# Side-chain swaps in a minibinder against an Spx/MgsR family protein

The target is an Spx/MgsR family RNA polymerase-binding regulatory protein from a Gammaproteobacteria bacterium.

Target sequence: MTKIYGIRSCDTCRKALAWLASHHIKYEFIDLRADGIDEGLVRRWQKVAGWETLLNKRSITWRKIPPFDREDLNADKACELILSFPTVMKRPVLDNGKQVILGFNGLSYDKLQLK

Starting binder sequence: SKEREEFDKMDDKMQELVLKYKDPELFELNREFRKRLRKNPEKMMELIKEYMKKIEEHIKRKSQ

Folding the sequences together gives this model.
Amino acid sequence: MTKIYGIRSCDTCRKALAWLASHHIKYEFIDLRADGIDEGLVRRWQKVAGWETLLNKRSITWRKIPPFDREDLNADKACELILSFPTVMKRPVLDNGKQVILGFNGLSYDKLQLK
Amino acid sequence: SKEREEFDKMDDKMQELVLKYKDPELFELNREFRKRLRKNPEKMMELIKEYMKKIEEHIKRKSQ
Repeated sequence: MTKIYGIRSCDTCRKALAWLASHHIKYEFIDLRADGIDEGLVRRWQKVAGWETLLNKRSITWRKIPPFDREDLNADKACELILSFPTVMKRPVLDNGKQVILGFNGLSYDKLQLK
Repeated sequence: SKEREEFDKMDDKMQELVLKYKDPELFELNREFRKRLRKNPEKMMELIKEYMKKIEEHIKRKSQ
């Protein structure tokens, strides 16, 4: 089952959902804030995509994090930031058990159409 | 939903307060809140109200 993690009011998330629907891909939408995410899931995404890639340094949340907490980052600190402030992570995240895709563009999701 | 929108607004305020004061006790309260929310997402409004109150009370005590 394809799961897509995000925030429904996010424009990029809405575009991703529309793409999945128009291509008849079944999915479960999971809200990063209200439905929550756990450490195991974050660790999986860090391993697949890289812990640095998972952070959204253009987010308002990132800018509010004190410089001390943003310096000397590693996988552990990045994971803790995401668990404490979910909106610091890139969104949406598509995870179908085999693939993890961060953000949305039509070319990225073309990988979901395997032969 | 309107309830989810209310939650998001409260969560924005909560994150703002936690990040503003750089207080280890506030960070721990936020971490505890997130852990309980993950376990009990159906209680999201109950939990955020509980923790917002705890955070505001802590800030008030520190302000003297």

All structures and binding effects described here are computed, and none has been measured.

## 1. D8I

With D8I, predicted binding comes out stronger than for the starting design. In the binder's first helix, D8 makes a backbone hydrogen bond to target R33, whereas I8 packs against target D31, R33 and A34. Binder D11 loses its salt bridge to R33, but the added nonpolar contact appears to outweigh this. The swap is carried forward.

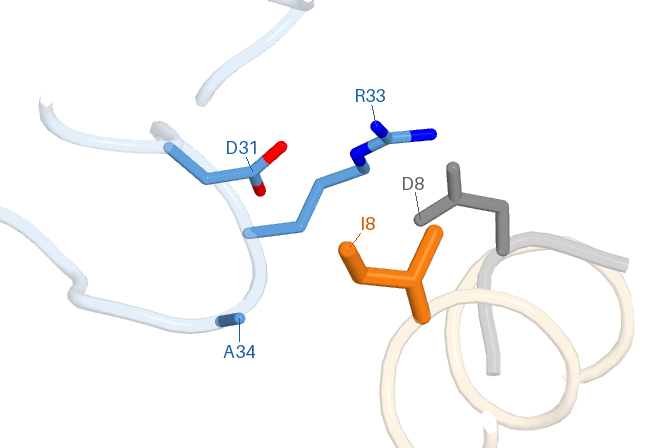
D8I beside target D31, R33 and A34, with the old side chain gray, the new one orange and target residues blue. Dashes in these pictures mark polar contacts in a single prediction; the discussion ignores those that don't recur across predictions.

## 2. Q15E/L19M/K22L

Given Q15E/L19M/K22L, the model expects weaker binding than for the best design so far. Binder position 15 leaves target F85 for a salt bridge with R33 and contacts with T87. M19 keeps the leucine's partners, and L22, in the loop, adds target K64 to P66. Binder I8 and R34, however, lose packing on target R33 and P86, respectively. These losses may outweigh the gains, and the variant is dropped.

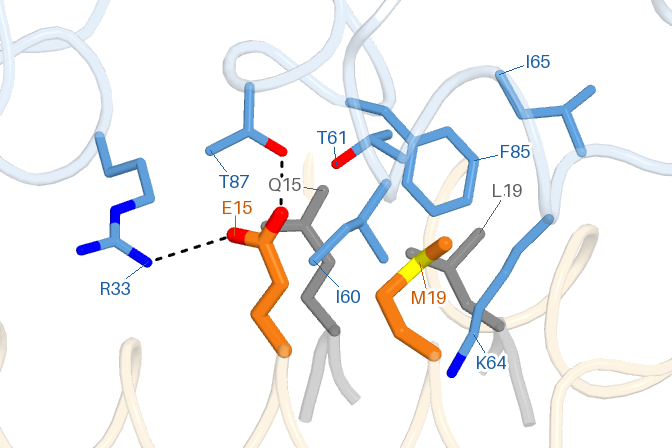
L19M and Q15E near target R33, T61, K64, F85 and T87.

## 3. F7M/R31E/R34K

F7M/R31E/R34K makes predicted binding deteriorate sharply, leaving no reliable placement for the binder. Before the swaps, binder F7 rests on target R33 and A34. In the second helix, R31 pairs with target E80 and R34 hydrogen-bonds to the S84 backbone. A glutamate facing E80 could be repelled, and lysine offers fewer hydrogen-bonding options than arginine. The best design so far stands.

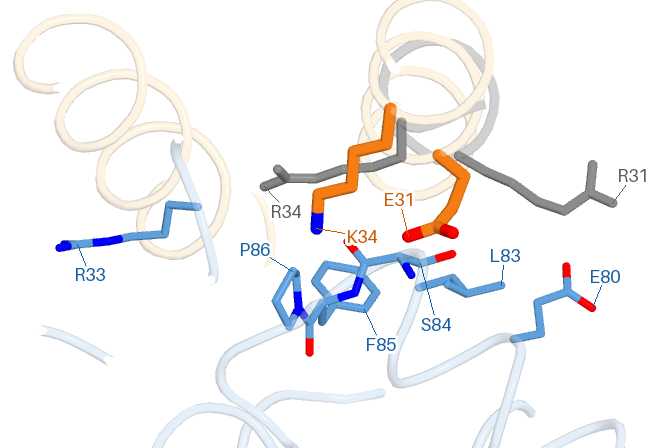
R31E and R34K laid onto the earlier pose, near target E80, S84 and P86.

## 4. D12W/R38K/I48L

For binding to the target, D12W/R38K/I48L is predicted to be highly beneficial. Binder D12 forms a salt bridge with target R33. W12 instead packs against L32, R33, P86 and T87 and hydrogen-bonds to the L32 backbone, and the binder shifts its pose. Binder position 38 trades packing on target L83 for a glancing contact with E39, while position 48, in the third helix, stays off the interface.

Tryptophan's broad ring suits this partly nonpolar surface and is the likeliest source of the gain, although it is not tested alone. All three swaps are kept.

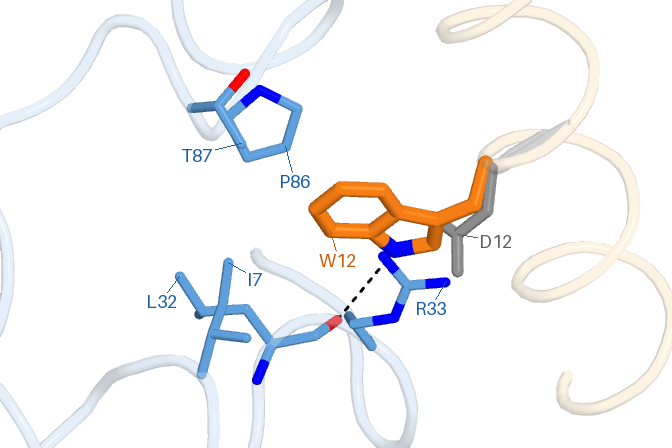
D12W among target I7, L32, R33, P86 and T87, with the old binder laid onto the new pose.

## 5. Q15F/L19A/K22Q

If the binder takes on Q15F/L19A/K22Q, its engagement is predicted to be severely impaired, and no dependable complex emerges. Binder Q15 had packed on target S84 and F85, L19 on T61, K64 and F85, and K22 on K64. Alanine would remove much of the leucine's nonpolar surface, while phenylalanine may crowd position 15. The swaps are discarded.

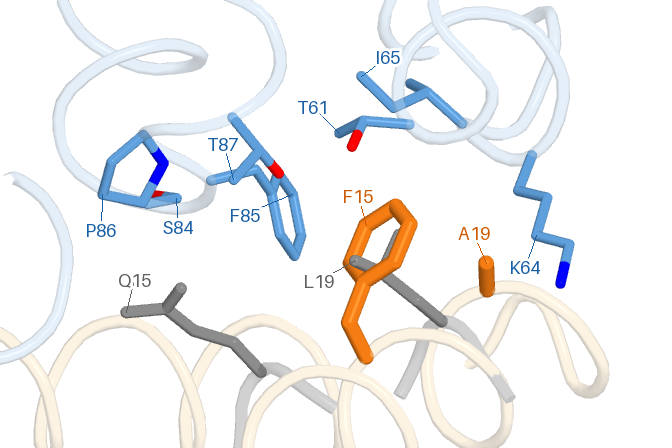
Q15F and L19A near target T61, K64, S84 and F85.

## 6. K13E/Q15G/E56F

With K13E/Q15G/E56F, modelled binding is stronger than for the best design so far. Binder positions 13 and 56 make no lasting target contact before or after. G15 only grazes target S84 and F85, where the glutamine had packed. Binder R34 gains a hydrogen bond to the target's L83 backbone, and binder E16 loses its salt bridge to R33. Removing the glutamine may let the helices settle more favorably, but the contacts do not establish the cause. This variant becomes the best design so far.

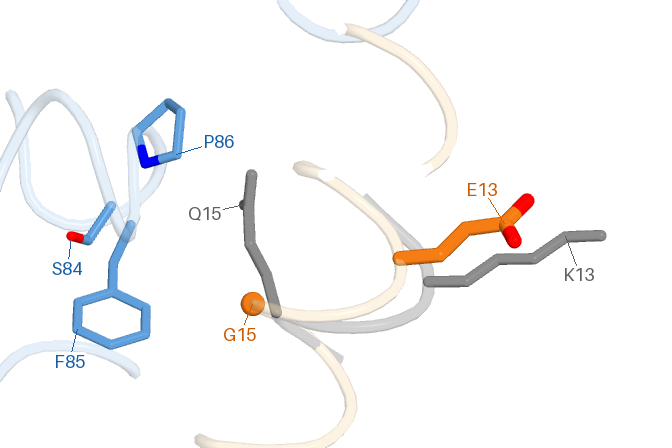
Q15G and K13E, shown with target S84, F85 and P86.

## 7. D11G/W12H/F27Y

Given D11G/W12H/F27Y, the model expects greatly diminished binding and cannot place the binder with confidence. Binder D11 only brushes target L83, but W12 covers I7, L32, R33, P86 and T87, and F27 lies against I65, P66 and F85. Histidine is smaller and more polar than tryptophan, tyrosine brings a hydroxyl to a nonpolar patch, and another glycine could loosen the first helix. None is retained.

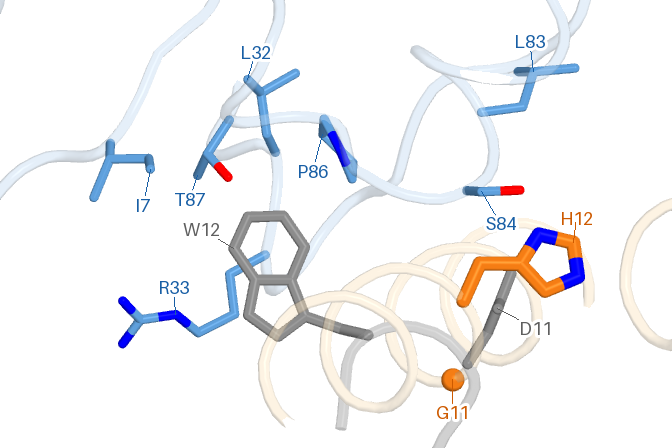
W12H and D11G laid onto the earlier pose, near target L32, R33, L83, P86 and T87.

## 8. I8Q/D11Q/F27W

I8Q/D11Q/F27W lowers predicted binding relative to the best design so far. Binder position 8 gives up target D35, keeps G36, and adds I37 and a hydrogen bond to D38. Q11 packs on target L83, and W27 adds D69 to the phenylalanine's partners. Elsewhere, new salt bridges form, but binder W12, K22 and N30 lose contacts with target T87, K64 and S84, respectively. The larger ring may disturb the neighboring fit, and the variant is set aside.

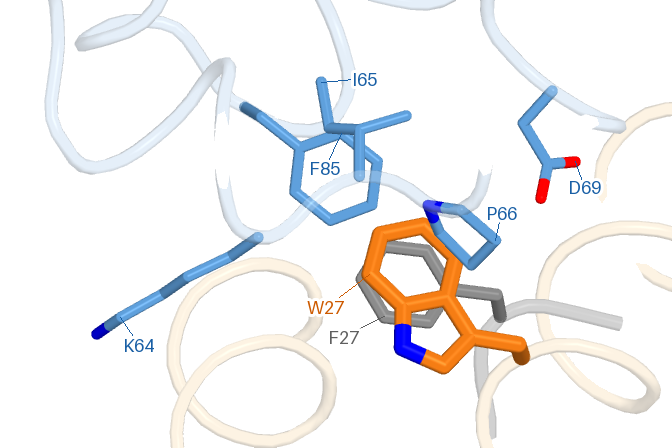
F27W against target I65, P66, D69 and F85.

## 9. I8E/W12D/R34H

For target binding, I8E/W12D/R34H is predicted to be strongly detrimental, with no trustworthy pose. The swaps put an acid where binder I8 packs on target D35 and G36, remove the W12 ring, and shorten the side chain that hydrogen-bonds to target L83 and S84. Charge repulsion, lost packing and lost reach could all contribute. The design stays as it was.

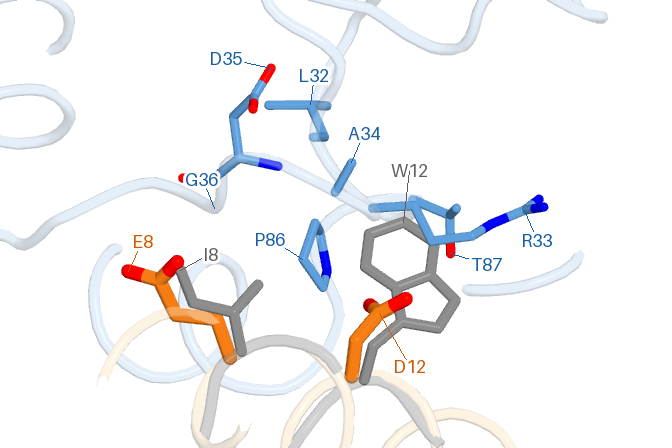
I8E and W12D laid onto the earlier pose, near target L32, R33, D35, G36 and P86.

## 10. W12G/N30Y/K38H

If the binder takes on W12G/N30Y/K38H, its engagement will likely be much poorer, and its position on the target becomes uncertain. Glycine removes all the side-chain packing of binder W12. Tyrosine replaces N30, which hydrogen-bonds to target S84, and histidine replaces K38, which pairs with target E39 despite lying near the positive R43. Losing the tryptophan is a plausible main cause. The variant is not pursued.

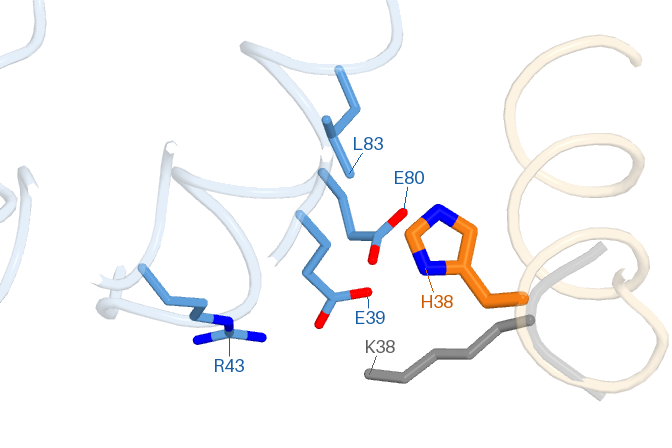
K38H laid onto the earlier pose, near target E39, R43, E80 and L83.

## 11. R4I/I8L/R31Y

With R4I/I8L/R31Y, computed binding comes out far weaker, and no convincing complex forms. Binder R4 only skims target D35, and leucine preserves the nonpolar character of I8, though not its shape. Binder R31, which by now packs on target F68 and pairs with D69, looks the costlier loss, since tyrosine cannot supply its charge. The swaps are left behind.

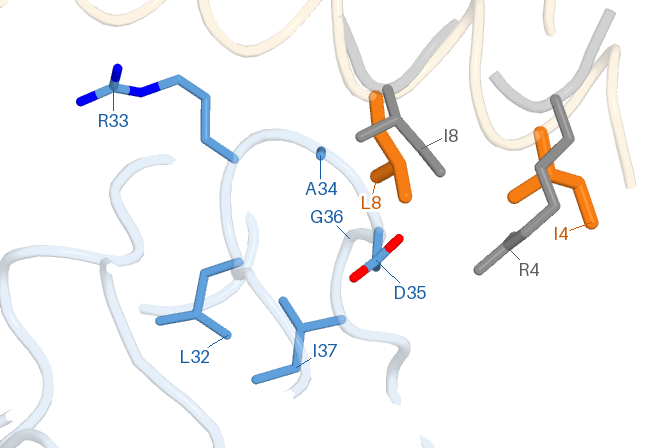
I8L and R4I laid onto the earlier pose, near target A34, D35 and G36.

## 12. G15E/N30F/R31W

Given G15E/N30F/R31W, the model expects much weaker binding and finds no reliable arrangement. On the binder's second helix, aromatic rings replace the residues that hydrogen-bond to target S84 and pair with D69. Glutamate also restores bulk at position 15, beside target S84 and F85. Both lost polar contacts and crowding are plausible, and the variant is dropped.

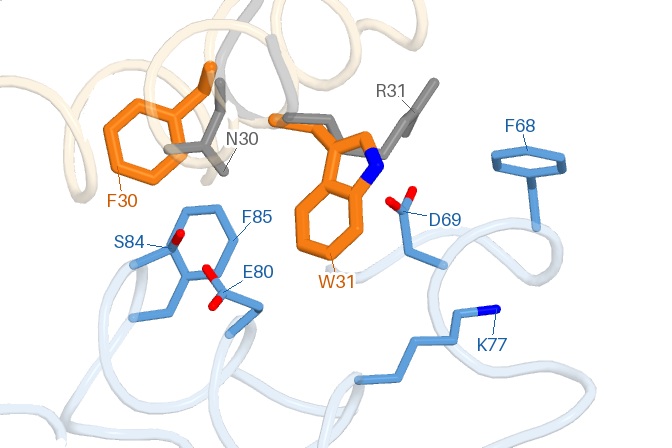
R31W and N30F laid onto the earlier pose, near target F68, D69, E80 and S84.

## 13. R31L

R31L weakens predicted binding compared with the best design so far. The binder's arginine packs on target F68 and forms a salt bridge with D69, whereas leucine scarcely reaches D69. Binder E28 also ends up close to that aspartate, bringing like charges together. This single swap suggests that the site favors a long, positive side chain, and R31 stays.

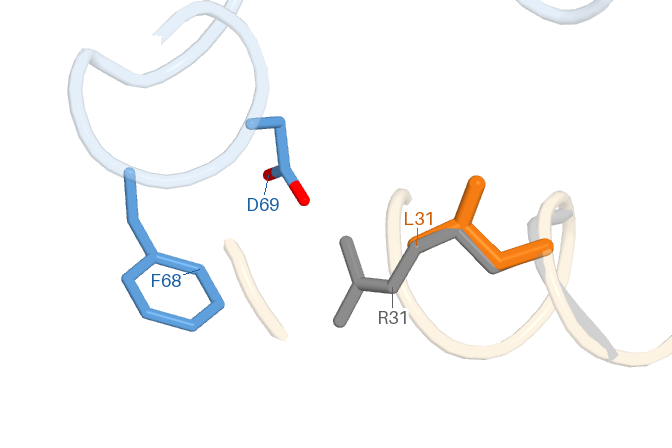
R31L beside target F68 and D69.

## 14. E16K/V18I/F27L

For binding, E16K/V18I/F27L is expected to be very harmful, leaving the pose unresolved. Binder E16 is marginal to target T87, but V18 and F27 both pack on target F85, with F27 also covering I65 and P66. Enlarging one and shrinking the other may spoil their joint fit, even though both remain hydrophobic. The swaps are not adopted.

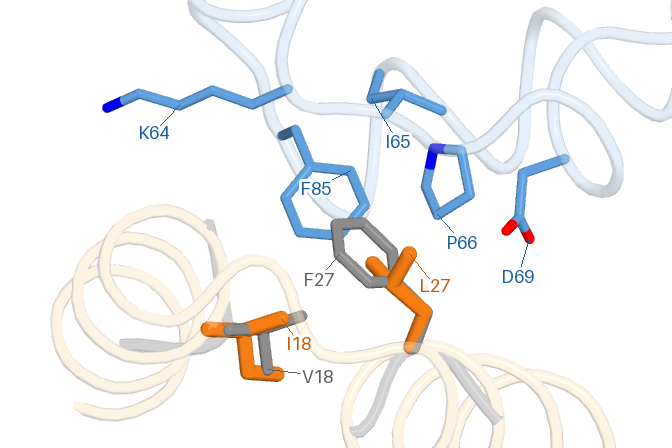
F27L and V18I laid onto the earlier pose, near target I65, P66 and F85.

## 15. E16N

If the binder takes on E16N, its engagement will likely be preserved. The faint contact of binder E16 with target T87 disappears, and binder R34 loses its packing on S84, with little apparent cost. Position 16 seems peripheral, and without a gain the glutamate is retained.

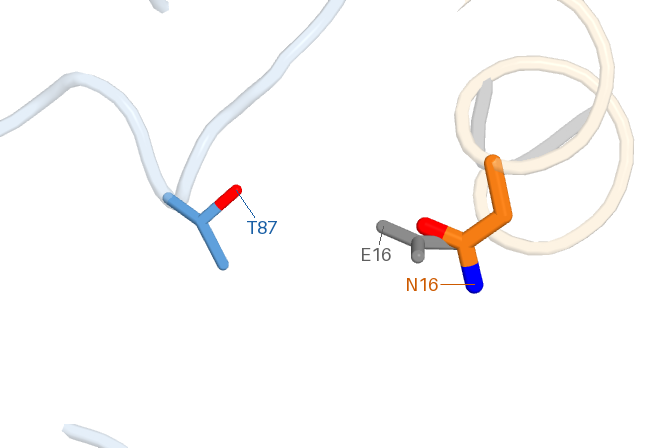
E16N near target T87.

## 16. I8L/F27Y/R31E

With I8L/F27Y/R31E, predicted binding falls far below that of the best design so far, and the binder has no well-defined position. The swaps alter the shape resting on target D35 and G36, add a hydroxyl near I65, P66 and F85, and put an acid opposite D69. The charge reversal is a natural suspect, since simply replacing binder R31 with leucine is already unfavorable. Nothing is carried forward.

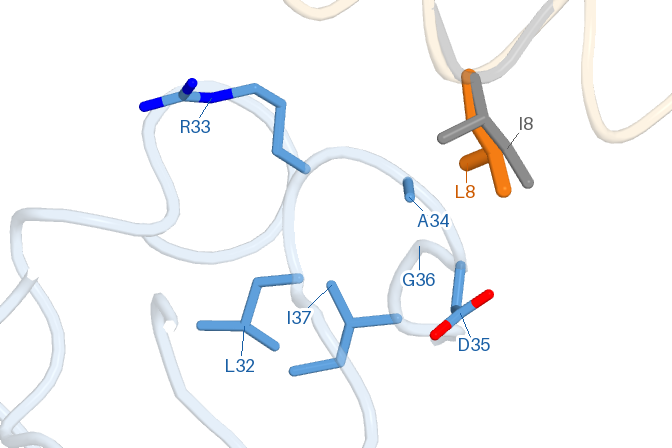
I8L laid onto the earlier pose, near target A34, D35 and G36.

## 17. W12F/L19M/R34L

Given W12F/L19M/R34L, the model expects greatly reduced binding, without a credible pose. Phenylalanine offers less surface than binder W12 to the target patch around L32 and P86, and methionine is more flexible than L19 against T61, K64 and F85. Leucine cannot reproduce the side-chain hydrogen bonding of binder R34 near target L83 and S84. The contributions cannot be separated, and the variant is discarded.

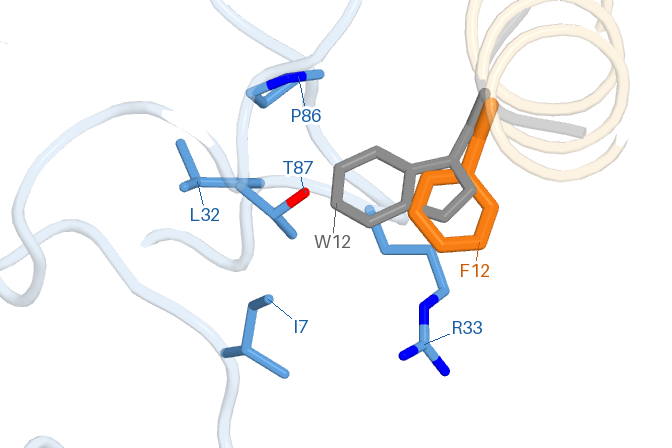
W12F laid onto the earlier pose, among target I7, L32, R33, P86 and T87.

## The resulting design and the target's preferences

The best design overall is variant 6, which carries D8I/D12W/K13E/Q15G/R38K/I48L/E56F. It is predicted to bind far better than the starting design, with a confidently modelled interface.

Final binder sequence: SKEREEFIKMDWEMGELVLKYKDPELFELNREFRKRLKKNPEKMMELLKEYMKKIFEHIKRKSQ

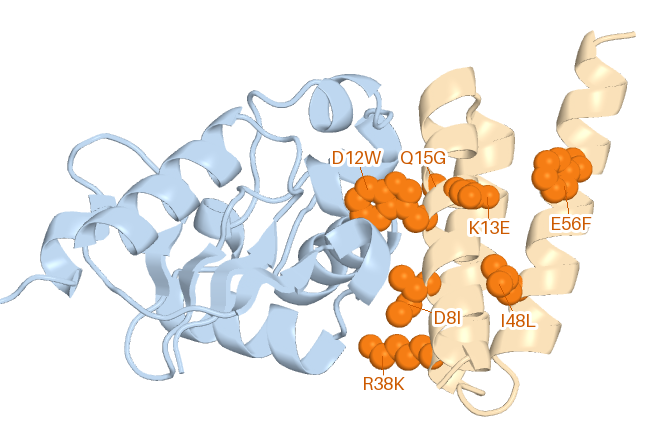
The final complex, with the target pale blue, the binder pale orange and side chains that differ from the start as orange spheres.

The predictions favor nonpolar packing in two areas. In one, binder W12 covers target I7, L32, R33, P86 and T87, with I8 nearby on D35 and G36. In the other, binder V18, L19 and F27 gather around target F85, extending to T61, K64, I65 and P66, while K22 rests on K64. Glycine is accommodated at binder position 15, and position 16 tolerates asparagine.

On the binder's second helix, the predictions favor polar partners: R31 for target D69, N30 and R34 for hydrogen bonds around L83 and S84, and, less certainly, K38 for E39.

The changes to avoid are removing the positive charge at binder position 31, shrinking W12, reshaping the cluster around target F85, and replacing N30 or R34 with aromatic or nonpolar residues. Only the first rests on a single swap, so the others remain inferences from combined changes.